The target was the N-terminal region of a bifunctional DNA primase/polymerase: MDTQVALNSAITDWLARAHPMPEHARAEWAVQGVALLPLGRQFAAVRIPGPLVHAALGSADEDVVAELLSLRLRGPVIHDHRSTGPTYYALIQWHAGLIWDRGETAPCLQGDTYLGVPHIDRREPPGTYWVTPPRYEGDLCRPQAVRDLIDAGCQQFSQADAPLPGPTRGGNRSRSLAGGAGSEEVTR

The starting design was a 65-residue minibinder: MKTIDEAFDKFEKEAEKRNGEPVDFKFEVGGKKREFRVIADFKNKKTMKKQLKRFREDIKERYKR

The site centred on a target strand running from T113 to G116, with L36 on another strand, a helix carrying H24 through Q32, and a loop bearing R82 and S83. The binder paired its second strand with that T113–G116 stretch through the backbone of R37 and I39, and laid its second helix over target L36 and Y114. All structures and binding effects here were computed from modelled interfaces, not measured. Each round applied one or more swaps to the incumbent, the best design so far.

Round 1 tested E21A/I59L, and with this pair the predicted association deteriorated. Binder E21, in a loop, had hydrogen-bonded to target S83, while I59, in the second helix, had rested on target Y114. Alanine cannot make those side-chain bonds, and leucine branches differently from isoleucine. The variant had no reliable pose, and neither swap could be blamed alone.

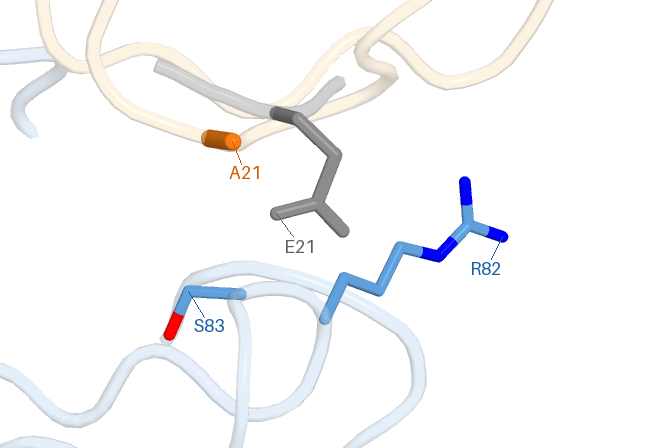
E21A beside target R82 and S83, with the old side chain gray, the new one orange and target residues blue. The close-ups each come from a single predicted structure, whose polar contacts are dashed; a bond that most other predictions lack is treated as absent in the text.

Round 2 was R62M, which, judged against the incumbent, conferred diminished predicted binding. Near the end of the second helix, binder R62 had hydrogen-bonded to the backbone of target G111. Methionine is also long and flexible but has no donor group, a plausible cause, although the model could not place this variant with confidence.

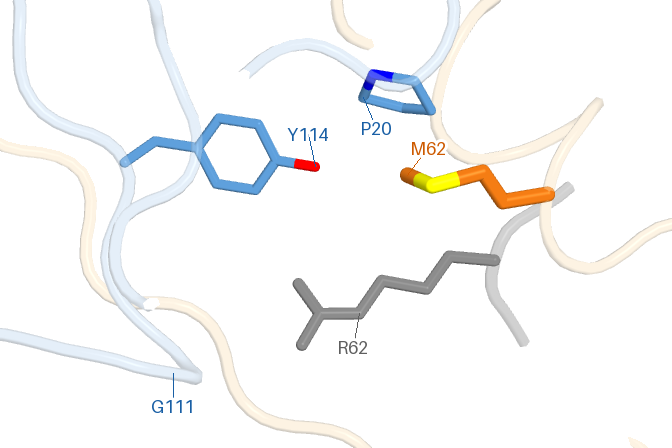
R62M with target P20, G111 and Y114.

Engineered into the incumbent in round 3, Q51V greatly tightened modelled binding. The glutamine, in the second helix, had lain against target Q32 and L36 and hydrogen-bonded to the backbone of V34. Valine gave up that bond, kept the packing and also reached target E28. Elsewhere, binder K43 gained packing and a backbone hydrogen bond with target Q32, while binder P22 left target R82. A compact nonpolar group probably seated the helix better. This variant became the incumbent.

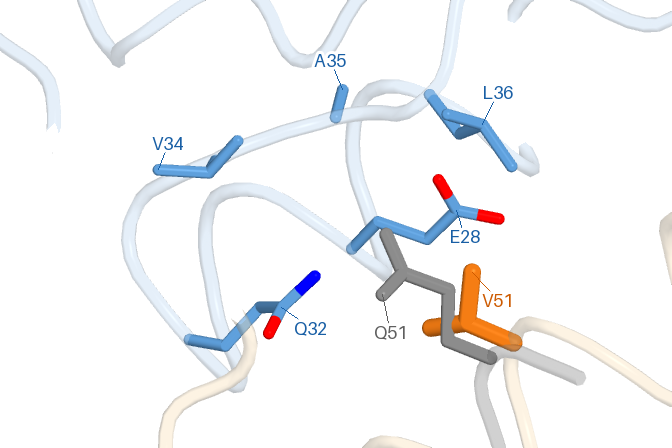
Q51V among target E28, Q32, V34, A35 and L36.

Round 4 gave the binder V51E, and the prediction was that it would bind far worse. No credible pose emerged. Glutamate would bring a negative charge close to target E28 and against the greasy L36, so repulsion and the cost of shedding water were likely explanations. Valine stayed.

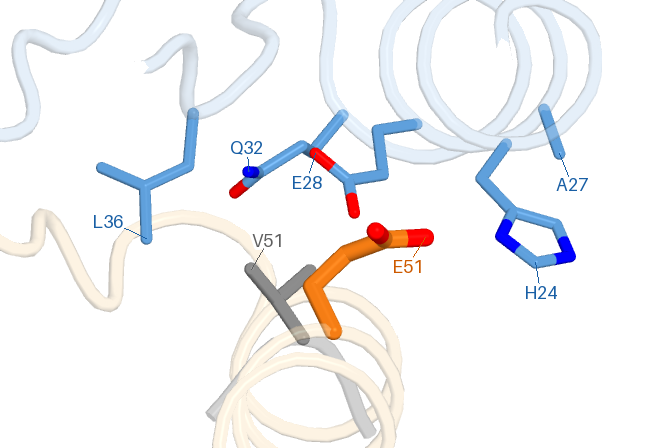
V51E overlaid on the incumbent's pose, with target H24, A27, E28, Q32 and L36.

The short version for round 5, F55Y: much worse predicted binding. Binder F55, one helical turn past V51, had packed against target L36 and Y114. Tyrosine adds only a hydroxyl, but in a snug nonpolar space that group needs both room and a partner. With no dependable pose, this reading remained an inference.

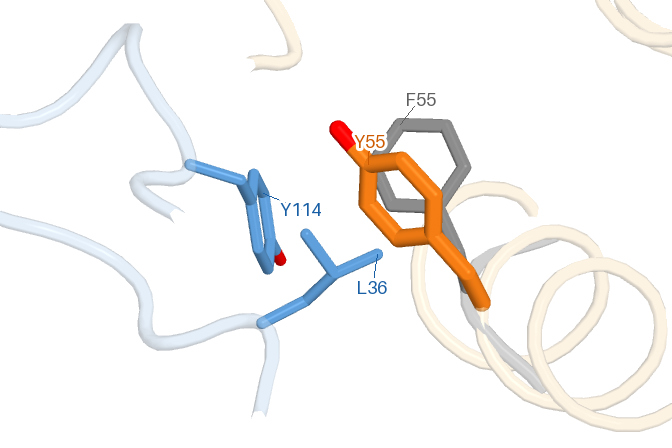
F55Y next to target L36 and Y114.

With P22L in round 6, the computed association deteriorated sharply. This loop proline had only grazed target R47, and leucine found no lasting contact. Binder G20 and K43 lost their backbone hydrogen bonds to target R82 and Q32, and binder I39 lost touch with target T113. Proline restricts the backbone, so it may have mattered chiefly by shaping the loop.

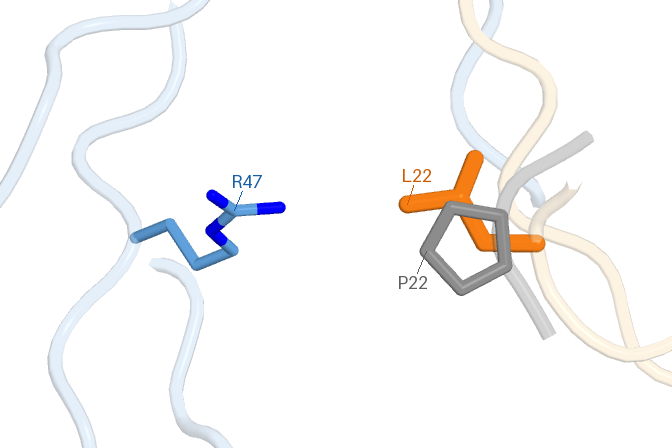
P22L near target R47.

In round 7, F55V conferred weaker predicted binding than the incumbent's. Valine still touched target L36 and Y114, but presumably filled the space less well than a ring. Binder P22 regained target R82, yet I39, K43 and T47 lost contacts with target T113, Q32 and V31, respectively. Being nonpolar was apparently not enough here.

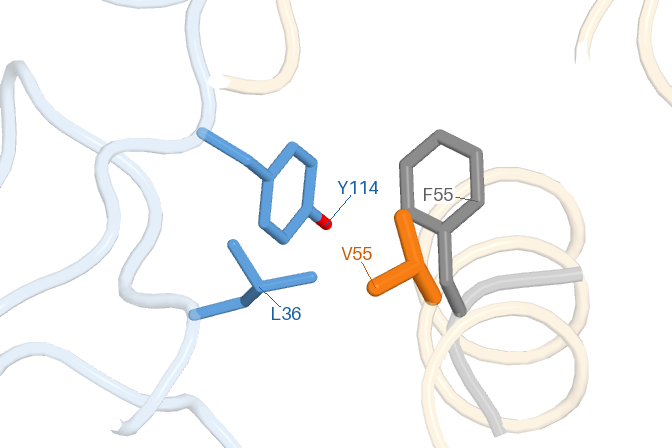
F55V with target L36 and Y114.

Introduced in round 8, R62Y loosened modelled binding severely. In the current incumbent, binder R62 hydrogen-bonded to target Y114. Tyrosine can donate a hydrogen bond, but it is rigid and uncharged, and the variant could not be placed reliably. Together with the methionine result, this suggested a preference for arginine's long, charged donor.

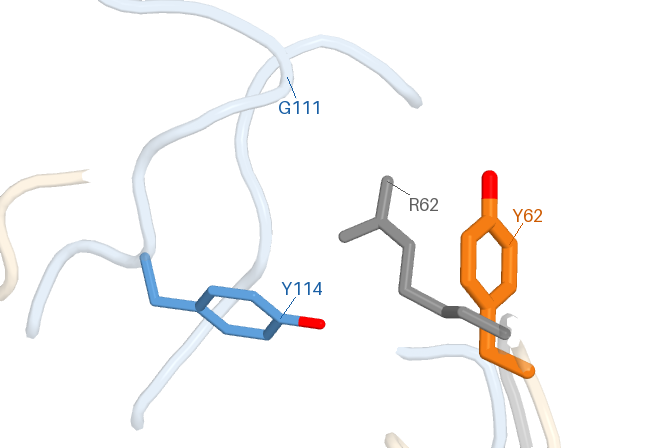
R62Y overlaid on the incumbent's pose, with target G111 and Y114.

Given F36L/I39K in round 9, the binder was expected to bind much worse. Both positions lay on the pairing strand. Binder F36 had covered target D112 and Y114, whereas leucine reached only Y114. Lysine at 39 kept the backbone bonds to target Y114 and G116 but lost isoleucine's packing on T113 and L115. Strand pairing alone seemed insufficient, though the two swaps' effects could not be separated.

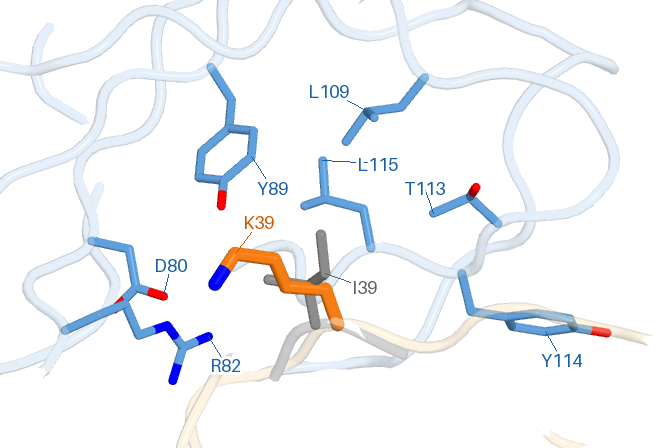
I39K among target D80, R82, Y89, L109, T113, Y114 and L115.

For T47D in round 10, the short version was likely worse binding. Binder T47, early in the second helix, had packed on target V31 and Q32. Aspartate kept only Q32, perhaps because a carboxylate suits valine less well than threonine's methyl does. Farther off, binder G20 and E21 lost contacts with target R82 and S83.

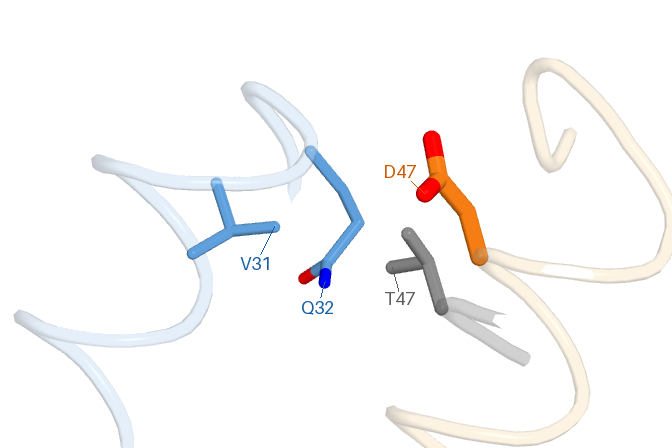
T47D beside target V31 and Q32.

Round 11 brought D58H, with which the predicted association improved. In the incumbent, this second-helix aspartate had hydrogen-bonded to target Y114. Histidine kept that bond and added packing against target H19, P20 and Y114, although binder T47 slipped off target Q32. A flat, polar ring probably suited these ring-bearing neighbours because it could both bond and pack. H58 joined V51 in the incumbent.

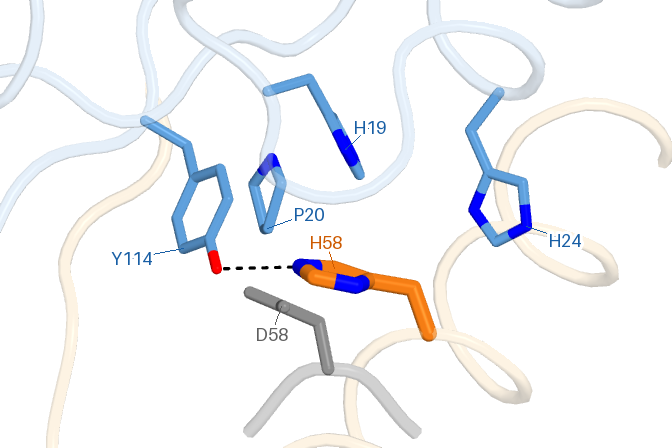
D58H among target H19, P20, H24 and Y114.

Judged against that incumbent, A40Q in round 12 conferred greatly diminished predicted binding. Binder A40, just past the pairing strand, had only brushed target L36 and G116. Glutamine packed on target V34 and L36, but binder V51 lost contact with target Q32. The larger, polar group may have crowded the helix, a reminder that new contacts need not mean a better fit.

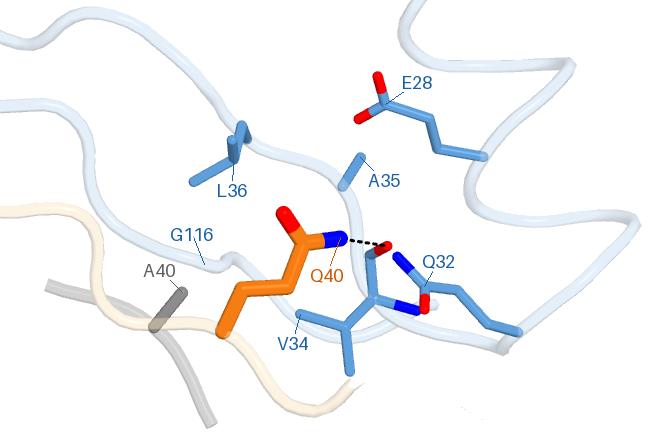
A40Q with target E28, Q32, V34, A35, L36 and G116.

Round 13 engineered F55Y into the H58-bearing incumbent, and it loosened computed binding drastically. Phenylalanine had still been packed against target L36 and Y114, and tyrosine again yielded no trustworthy pose. The nearby histidine evidently had not made the hydroxyl any more welcome.

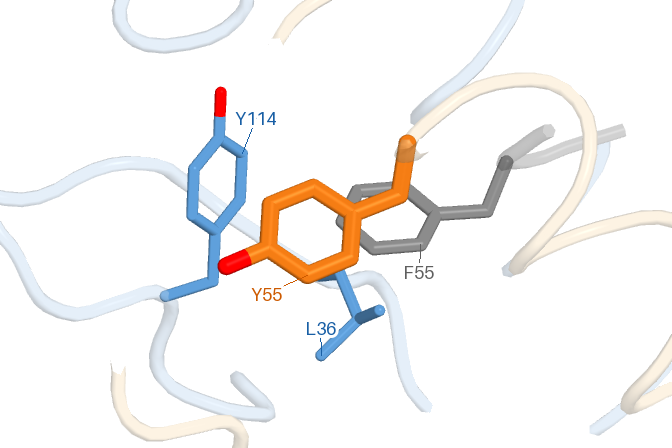
F55Y beside target L36 and Y114.

If given K43Y/F55R, as in round 14, the binder would likely bind far worse. Loop residue K43 had packed on target Q32 and hydrogen-bonded to it through the backbone, while F55 had covered target L36 and Y114. No convincing pose was found. A charge at 55 was the natural suspect, given the other swaps there, but K43Y was never tested alone.

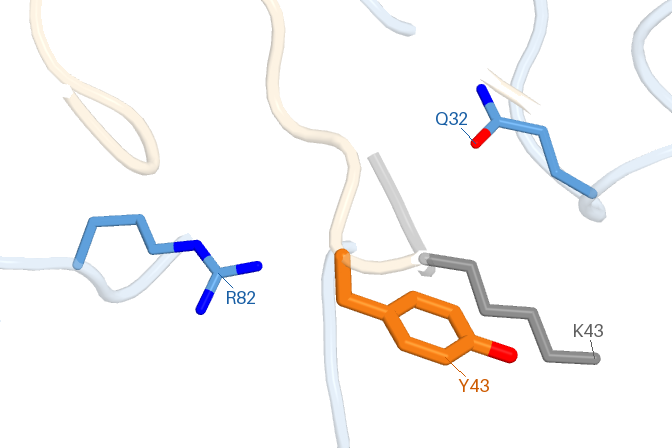
K43Y overlaid on the incumbent's pose, with target Q32 and R82.

The short version for round 15, D41E/E61R: better predicted binding. In the loop after the pairing strand, binder D41 had formed a salt bridge with target R82, close to the like-charged D80. Glutamate retained both features and lost a hydrogen bond to the backbone of target T128. In the second helix, E61 had made no lasting contact, and arginine just brushed target H24. These contacts did not explain the gain, and neither swap could claim it alone. Both were kept.

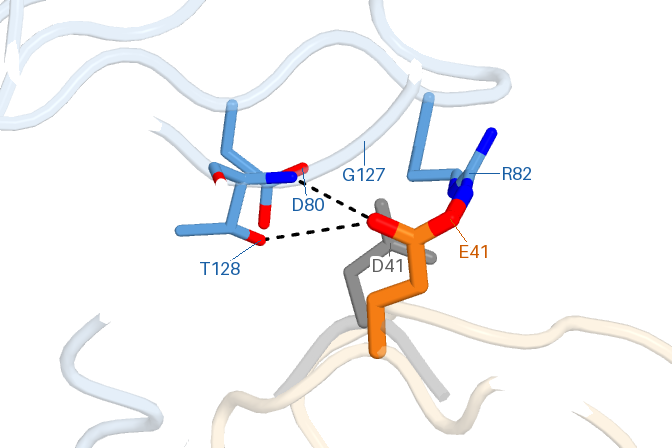
D41E with target D80, R82, G127 and T128.

The best design overall carried D41E/Q51V/D58H/E61R, had a confidently modelled interface, and was predicted to bind far better than the start: MKTIDEAFDKFEKEAEKRNGEPVDFKFEVGGKKREFRVIAEFKNKKTMKKVLKRFREHIKRRYKR

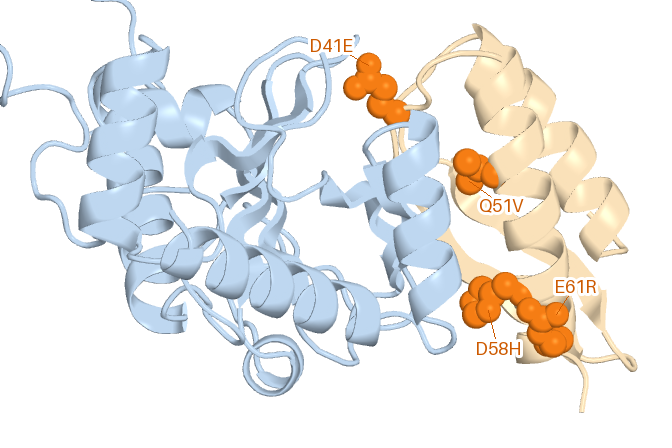
The final complex, target pale blue and binder pale orange, with side chains that differ from the start as orange spheres.

For this target, the predictions favored a binder strand paired with D112, Y114 and G116 through the backbone of positions 37 and 39, with F36 and I39 supplying nonpolar packing. Along the binder's helix, they favored compact, nonpolar valine at 51 against target E28, Q32 and L36, and phenylalanine at 55 over L36 and Y114. Histidine at 58 suited target H19, P20 and Y114, arginine at 62 offered Y114 a hydrogen bond, and threonine at 47 suited V31. In the binder's loops, the preferred design kept E21 bonded to target S83, proline at 22, alanine at 40 and an acid at 41 facing target R82. The predictions argued against negative charge at 47 or 51, added bulk at 40, uncharged replacements at 62, and a hydroxyl, a smaller side chain or probably a charge at 55.